# Designing a minibinder against a bacterial DUF302 domain-containing protein

Target sequence: MRMEHDRYVLRQRTSDDPGTADARIRDALAAEGFGVLTEIDVTATLKTKLDVEVPPYTILGACKPAYAHEAIGIDPAIGGLLPCNVVVRAHPDGGSEFIAIDPGAMMGLTGVAELDEVAAAVRGELSRALEAAASQ

Starting binder: SSDSEEEEEQNRQAAAILLEFFMQIMEEEGASEEAQQAIRDVYEDVKNGGPIEDILRRFYFFYQRNDLSEELEALFIQIYVFFLKALNN

Computed backbone of the complex, before any changes:
Amino acid sequence: MRMEHDRYVLRQRTSDDPGTADARIRDALAAEGFGVLTEIDVTATLKTKLDVEVPPYTILGACKPAYAHEAIGIDPAIGGLLPCNVVVRAHPDGGSEFIAIDPGAMMGLTGVAELDEVAAAVRGELSRALEAAASQ
Amino acid sequence: SSDSEEEEEQNRQAAAILLEFFMQIMEEEGASEEAQQAIRDVYEDVKNGGPIEDILRRFYFFYQRNDLSEELEALFIQIYVFFLKALNN
């Protein structure tokens, strides 16, 4: 059974521990022009709010303002889909993993063809950032 | 309403929209009726204004008990972010 479609998530493994991986992905995102607008320490949040223990897991909301402005101008109802979420997590087999949601997957749900070129550009930049953050 | 309550409602609405897509994709992938009903229950609780802590806990446990396709995993992460934001972190 085929389980994977590259157009839904971008995945990149790294041998770095989660703290180092977090720092490197932030630098790589910045190098591509993304700002980190939100961050959720899922591990701490689930422990504090729900008394649930999970391995290190952080979600970064990465945003390139020009793309966000353009997308919201096309369809304001999907503004909450933009920042692009990038997960940094401890991998069960050791090291860490980056998981970025493909913006084309989210924008494609709207059926608005004008977003296709924006989504492709953002996907390319995210892919480069994940690869750069893992190239150590 | 306060800015915090308005933000929570916006996050609930965004999550509900994505849950509709989540349910559609589950059906297309042939997910069990039990799994589909579990997500329908989450969706109804979101629409009915149920406590976000309970919704988040049930959604997280759904994730732990089911093998998600990458398409569903992408939606799970996005919906999960909306629920976490609704907790006012």
């Amino acid at each position: 059974m085929r389980m994977e479609h590259d157009r839904y998530v971008l995945r990149q493994r790294t041998s770095d521990d989660p703290g180092t991986a977090d720092a490197r992905i932030r630098d790589a995102l910045a190098a591509e022009g993304f700002g980190v607008l939100t961050e959720i320490d899922v591990t701490a949040t689930l422990k504090t709010k729900l008394d649930v223990e999970v391995p290190p897991y952080t979600i970064l909301g990465a945003c390139k303002p020009a793309y966000a402005h353009e997308a919201i101008g096309i369809d304001p109802a999907i503004g909450g889909l933009l920042p692009c979420n990038v997960v940094v997590r401890a991998h069960p087999d050791g090291g860490s993993e980056f998981i970025a949601i493909d913006p084309g997957a989210m924008m494609g749900l709207t059926g608005v063809a004008e977003l296709d070129e924006v989504a492709a550009a953002v996907r390319g930049e995210l892919s480069r950032a994940l690869e750069a953050a893992a190239s150590q | 309403s306060s800015d915090s309550e308005e933000e929570e409602e916006q996050n609930r609405q965004a999550a509900a929209i994505l849950l509709e897509f989540f349910m559609q994709i589950m059906e297309e992938e042939g997910a069990s009726e039990e799994a589909q009903q579990a997500i329908r229950d989450v969706y109804e609780d979101v629409k009915n204004g149920g406590p976000i802590e309970d919704i988040l806990r049930r959604f997280y446990f759904f994730y732990q008990r089911n093998d998600l396709s990458e398409e569903l995993e992408a939606l799970f992460i996005q919906i999960y972010v909306f629920f976490l934001k609704a907790l006012n972190n």

All structures and binding outcomes here are a model's predictions, computed rather than measured.

## Round 1: F21L, F82H

What happens with F21L in binder helix 1 and F82H in helix 4?

Prediction: Computed binding goes down, so the starting design remains the parent. Binder F21 lay against target L109, and binder F82 against target G80. The variant cannot be placed reliably, leaving each substitution's role unclear.

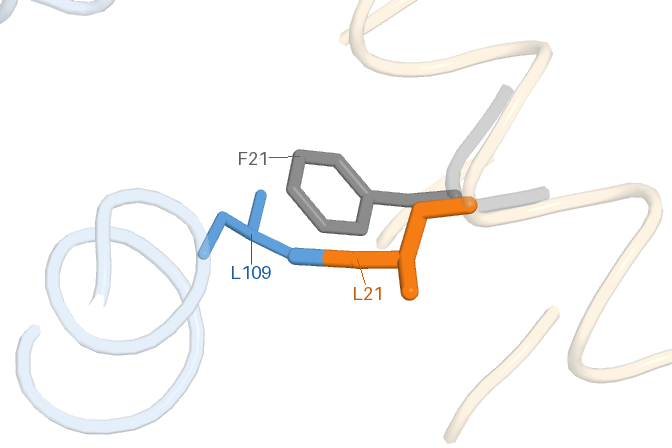
F21L near target L109, with the old side chain gray, the new one orange and target residues blue. Only one of the repeated predictions is pictured each time, with dashes for its possible hydrogen bonds; a bond that most other predictions lack is treated as absent in the text.

## Round 2: A14N, E71L, V81A, F82H

How does A14N in helix 1 fare alongside E71L, V81A and F82H in helix 4?

Prediction: The variant outperforms in silico and becomes the parent. Binder N14 gains contact with target L81. Binder L71 gives up glutamate's hydrogen bond to target Y8 but rests against both Y8 and L109, a plausible home for a nonpolar side chain. The smaller binder A81 keeps target I59 and loses I40, while binder H82 only grazes target L81. The credit belongs to the group.

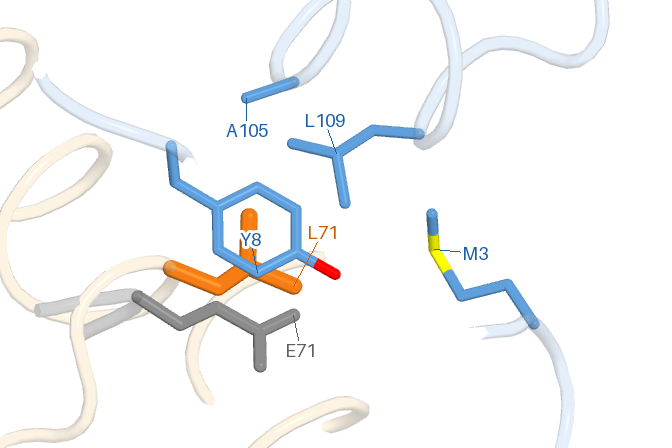
E71L with target M3, Y8, A105 and L109.

## Round 3: F21L, I25V, L84I

What follows from F21L and I25V in helix 1, plus L84I in helix 4?

Prediction: Predicted affinity falls, and the parent stays. Binder L21 still meets target L109, but binder V25 loses isoleucine's faint contact there. Binder I84 retains target I40, V42 and T45. Thinner coverage of L109 may contribute, as may hydrogen bonds lost elsewhere to target P83 and T45.

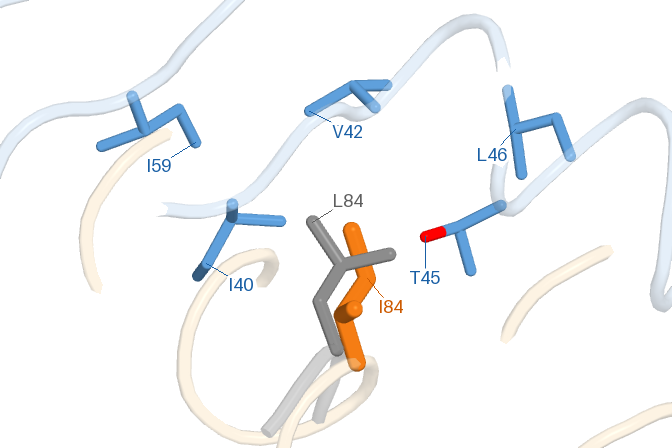
L84I with target I40, V42 and T45.

## Round 4: E70M, Q78Y

What do E70M and Q78Y do in helix 4?

Prediction: Computed binding drops sharply, and the pair is discarded. Binder E70 touched target Y8, while binder Q78 hydrogen-bonded to target N85 and the P83 backbone. No dependable pose emerges, but a bulky tyrosine probably cannot reproduce the bonds of glutamine's amide.

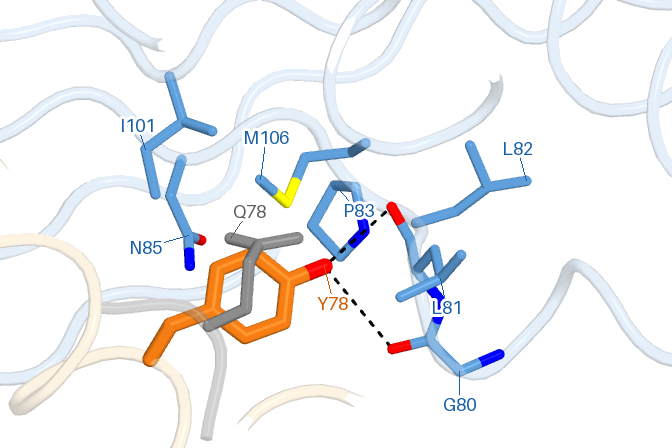
Q78Y with target P83, N85, I101 and M106.

## Round 5: I77L, L87Y

How does helix 4 respond to I77L and L87Y?

Prediction: The variant is far less likely to bind, by the model, and is set aside. Binder I77 sat against target V87 and I101, and binder L87 against target K49. Tyrosine adds more bulk than the isoleucine-to-leucine swap, but without a trustworthy pose the cause is unresolved.

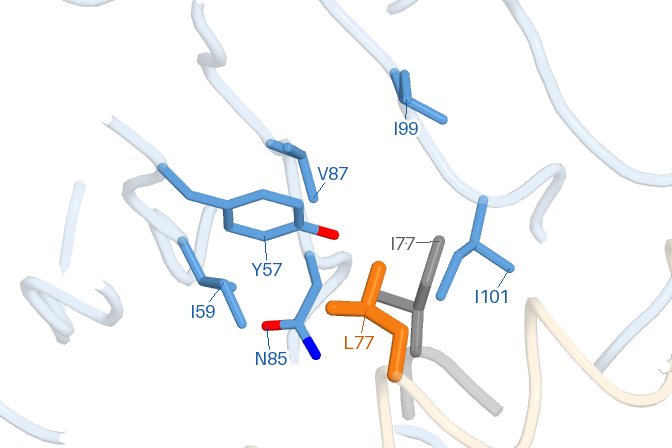
I77L with target I59, V87 and I101.

## Round 6: E70P, A74V, A81F, L84F

What comes of E70P, A74V, A81F and L84F, all in helix 4?

Prediction: The set underperforms in silico and is dropped. In the parent, these positions touch target Y8, I101, I59 and the I40/V42/T45 patch, respectively. The variant's placement is uncertain. Three larger side chains could crowd the interface, and proline could disturb the helix.

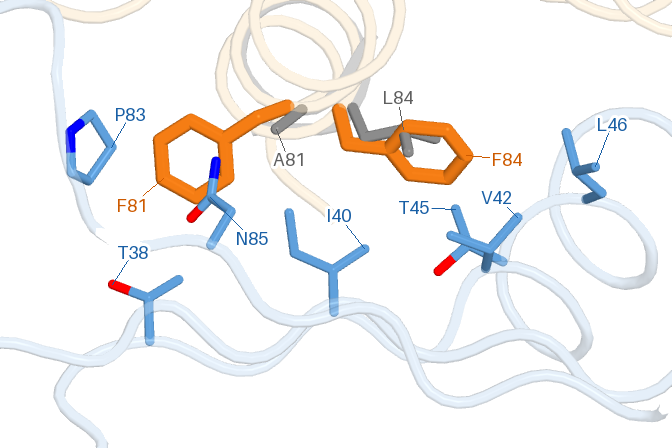
L84F and A81F with target I40, V42, T45 and N85.

## Round 7: N88L

Does N88L, near the end of helix 4, matter?

Prediction: Computed binding holds level, and the parent is retained. Binder position 88 trades a hydrogen bond with target T45 for packing against it. Threonine offers both a hydroxyl and a methyl group, which may explain why either partner serves.

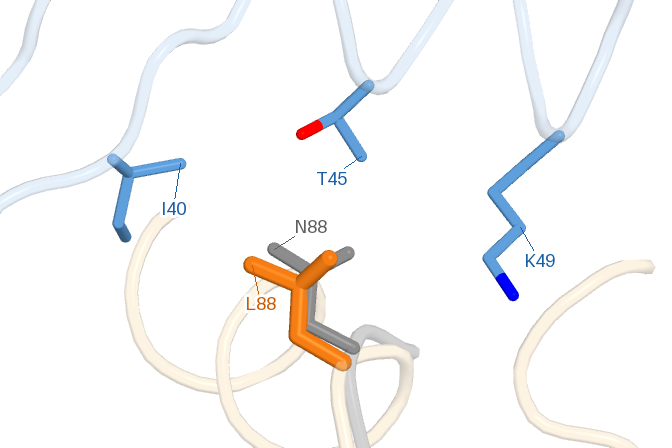
N88L with target I40, T45 and K49.

## Round 8: L18V, A74G, L84I

What is the effect of L18V in helix 1 with A74G and L84I in helix 4?

Prediction: Predicted affinity rises, making this the parent. Binder V18 brushes target G80 as well as L81. Binder G74 only skims target V9 and I101, where alanine leaned on I101, and binder I84 keeps target I40 and T45 but loses V42. Elsewhere, binder Y60 gains target L46 and V52. Smaller side chains may let the helices settle differently, though no substitution is isolated.

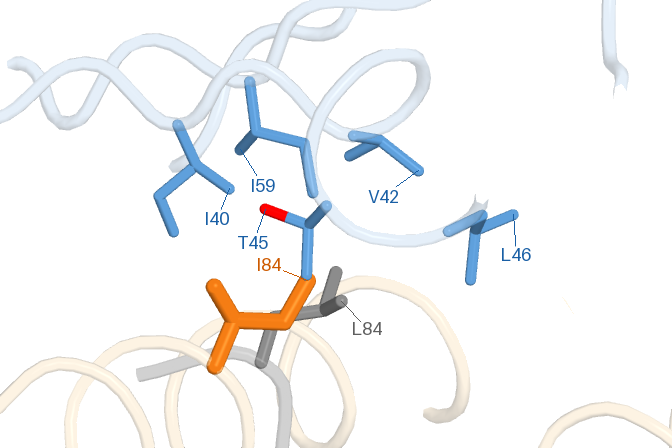
L84I with target I40, T45 and L46.

## Round 9: L71E

What if L71E restores the original glutamate in helix 4?

Prediction: This reversal is predicted to diminish binding, so leucine stays. Binder E71 touches target Y8, as leucine did, and adds a hydrogen bond to target H5, while binder L75 loses target I101. The new bond may not repay the cost of stripping water from a charge beside an aromatic ring.

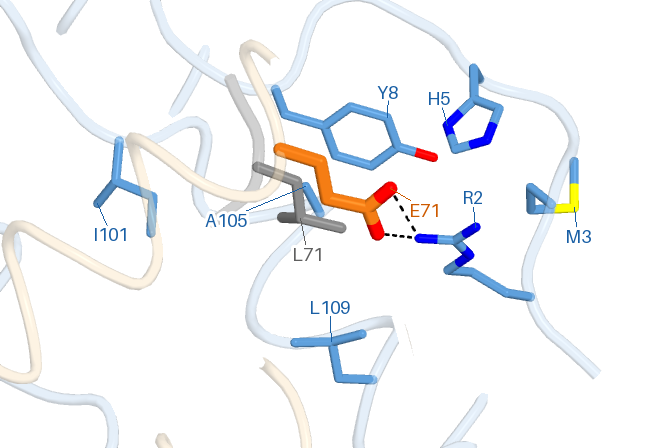
L71E with target H5, Y8 and L109.

## Round 10: Y60D, E73D, Q78R, I84R

How does Y60D in helix 3 combine with E73D, Q78R and I84R in helix 4?

Prediction: Predicted affinity falls steeply, leaving the parent in place. Binder Y60 covered target L46, L50 and V52, and binder I84 covered target I40 and T45, mostly nonpolar surfaces likely to suit charges poorly. Binder E73's salt bridge to target R11 and binder Q78's hydrogen bonds are also at stake. The model finds no convincing arrangement.

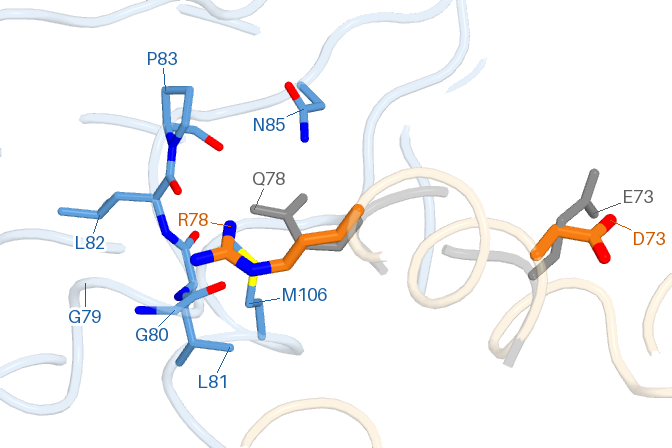
Q78R and E73D, overlaid on the parent's pose, with target L81, P83, N85 and M106.

## Round 11: N14G, Q78W, I84Y

What results from N14G in helix 1 with Q78W and I84Y in helix 4?

Prediction: The variant underperforms badly in silico and is not kept. Binder N14 touched target G80, binder I84 met target I40 and T45, and binder Q78 hydrogen-bonded to target N85 and the L81 and P83 backbone. With no reliable pose, crowding by the aromatic rings and loss of those bonds are only plausible explanations.

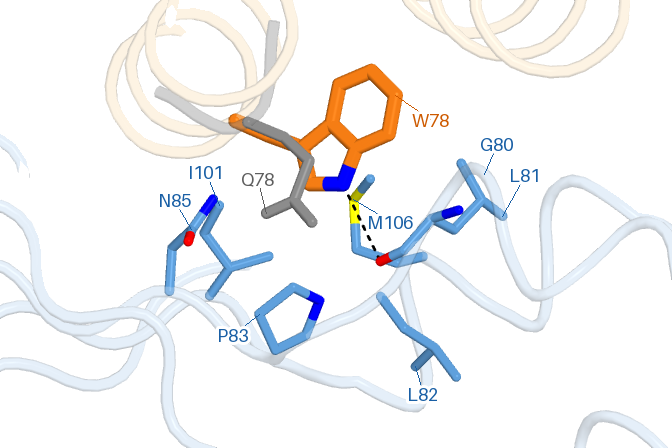
Q78W with target L81, P83 and N85.

## Round 12: F21L, Q24K, E53V

Where do F21L and Q24K in helix 1, plus E53V in helix 3, lead?

Prediction: Predicted affinity is essentially unchanged, and the parent stands. Binder L21 keeps target L109 but loses L81 and T110. Binder position 24 has no lasting target contact either way, while binder V53 grazes target L50 as well as K49. Small gains and losses may cancel.

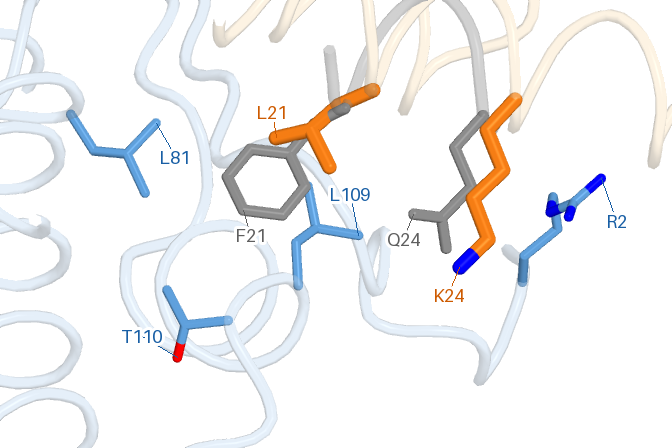
F21L and Q24K with target R2, L81, L109 and T110.

## Round 13: E73W, I77L

How do E73W and I77L play out in helix 4?

Prediction: The variant is about as likely to bind, by the model, and is not adopted. Binder W73 exchanges the salt bridge to target R11 for packing on target V9, V87 and I99, which may compensate. Binder L77 keeps target V87, so leucine is tolerated here, pointing tentatively to L87Y in round 5.

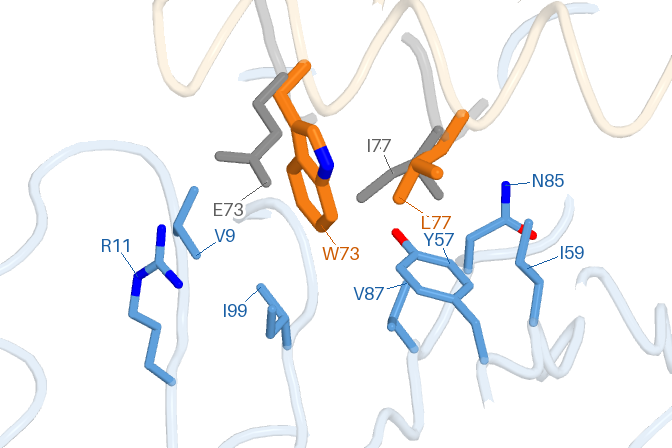
I77L and E73W with target V9, R11, V87 and I99.

## Round 14: K85L

What does K85L do by itself in helix 4?

Prediction: It is predicted to boost binding and joins the parent. Binder L85 touches target T38 and I40, just as lysine did. Leucine probably suits these strand residues better because it covers their nonpolar groups without bringing a charge along.

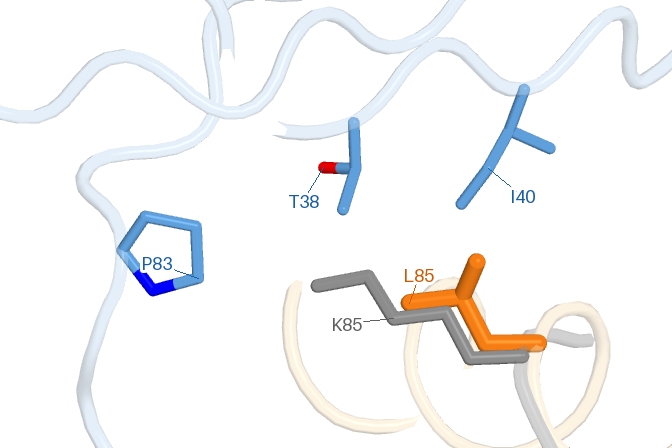
K85L with target T38, I40 and P83.

## Round 15: E70D, L71A, E73A, L75M

What happens when helix 4 takes E70D, L71A, E73A and L75M?

Prediction: Computed binding goes down heavily, and none is carried forward. Binder D70 retains target V9 and a salt bridge to R11, binder A71 still meets target Y8, and binder M75 keeps target M106 and L109. Binder A73, however, loses its salt bridge to target R11 with nothing in exchange. That and the smaller side chain at 71 may contribute.

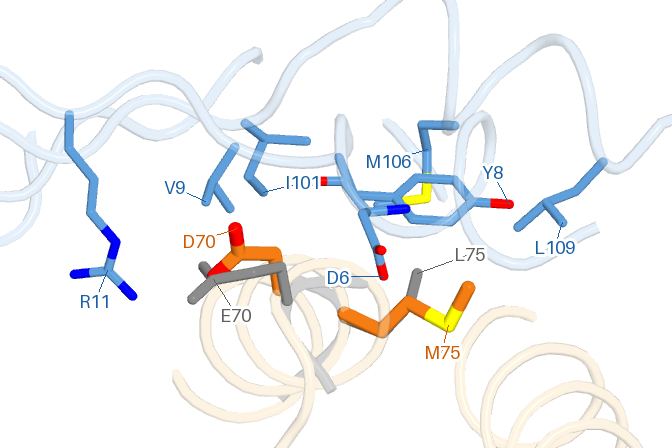
E70D and L75M with target V9, R11, M106 and L109.

## Round 16: F21L

How does F21L in helix 1 fare alone?

Prediction: Predicted affinity falls, so phenylalanine remains. Its ring spans target L81 and L109, whereas leucine reaches only L109. Binder R57 also loses its hydrogen bond to the target L50 backbone. The ring's reach appears useful, and the accompanying substitutions may have masked its loss in round 12.

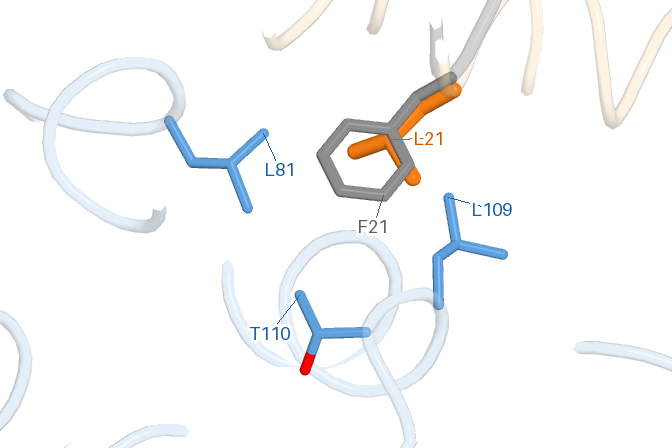
F21L with target L81, L109 and T110.

## Round 17: Y60K, L71K, I77L, A81S

What does Y60K in helix 3 do together with L71K, I77L and A81S in helix 4?

Prediction: The combination is predicted to diminish binding greatly and is abandoned. Binder K60 just brushes target L46, where tyrosine covered L46, V52 and V54. Binder K71 stays beside target Y8, and binder L77 adds target I101 to V87. Binder S81 swaps packing on target I59 for a hydrogen bond to target N85. Polar groups on nonpolar surfaces are a likely cost.

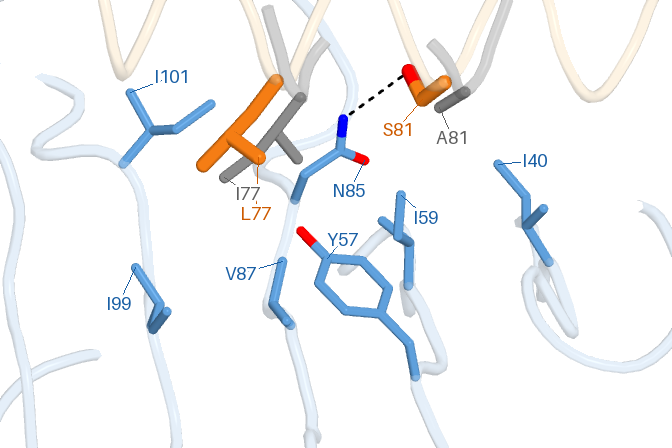
I77L and A81S with target I59, N85, V87 and I101.

## Round 18: R57A, E73D

What follows from R57A in helix 3 and E73D in helix 4?

Prediction: The variant is less likely to bind, by the model, so the parent continues. Binder R57 lay along target L50 and hydrogen-bonded to its backbone, while alanine scarcely reaches it. Binder D73 loses the salt bridge to target R11. Both replacements seem too short, though their effects cannot be separated.

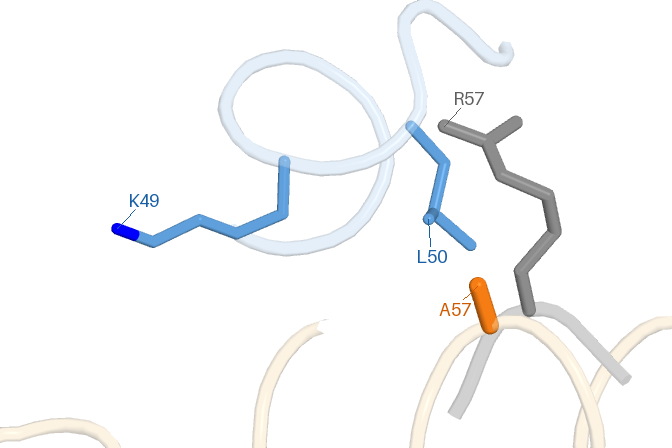
R57A with target K49 and L50.

## Round 19: E53V, Y63G

How do E53V and Y63G affect things from helix 3?

Prediction: Computed binding goes up, and both are kept. Binder V53 rests against target K49, as glutamate did, and binder position 63 has no persistent target contact before or after. The contacts do not explain the gain.

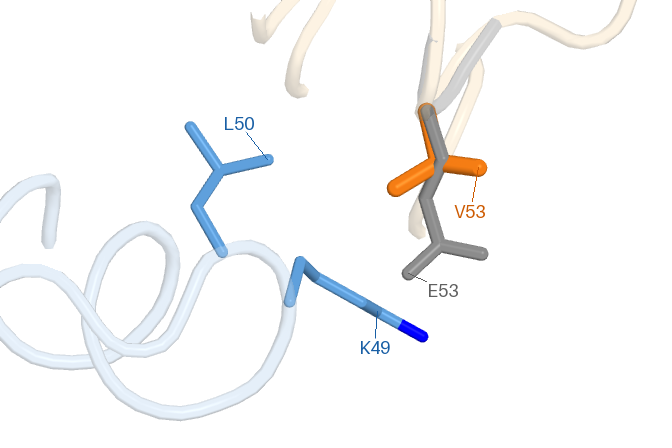
E53V with target K49 and L50.

## The resulting design

The round 19 variant is the best overall, far outperforming the start in silico, with a confidently predicted interface. It carries A14N, L18V, E53V, Y63G, E71L, A74G, V81A, F82H, L84I and K85L.

Final binder: SSDSEEEEEQNRQNAAIVLEFFMQIMEEEGASEEAQQAIRDVYEDVKNGGPIVDILRRFYFFGQRNDLSELLEGLFIQIYAHFILALNN

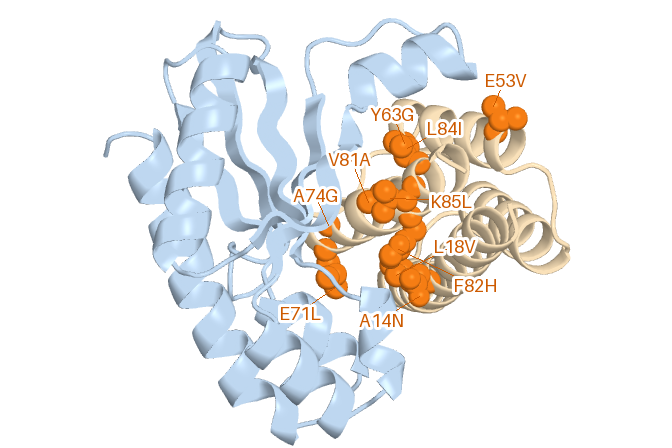
The final complex, with the target pale blue, the binder pale orange and side chains that differ from the start as orange spheres.

## What this target wants

The predictions favor a largely nonpolar face on binder helix 4, supported by helices 1 and 3. Single substitutions give the clearest evidence: leucine over glutamate at binder position 71 against target Y8, leucine over lysine at 85 against target T38 and I40, and phenylalanine over leucine at 21 across target L81 and L109.

Combined substitutions suggest keeping binder Y60 over target L46, V52 and V54, small residues at binder positions 74 and 81, and medium aliphatic ones at 77, 84 and 87. The favored polar anchors are binder Q78, bonding to target N85 and nearby backbone, and binder R57, reaching the target L50 backbone. Binder position 73 seems to need either glutamate for target R11 or tryptophan for the neighboring nonpolar patch.

The predictions argue against charges at binder positions 60, 71, 84 and 85, bulky rings at 78, 81, 84 and 87, and short side chains at 57 and 73, although most of these were tested only in combination.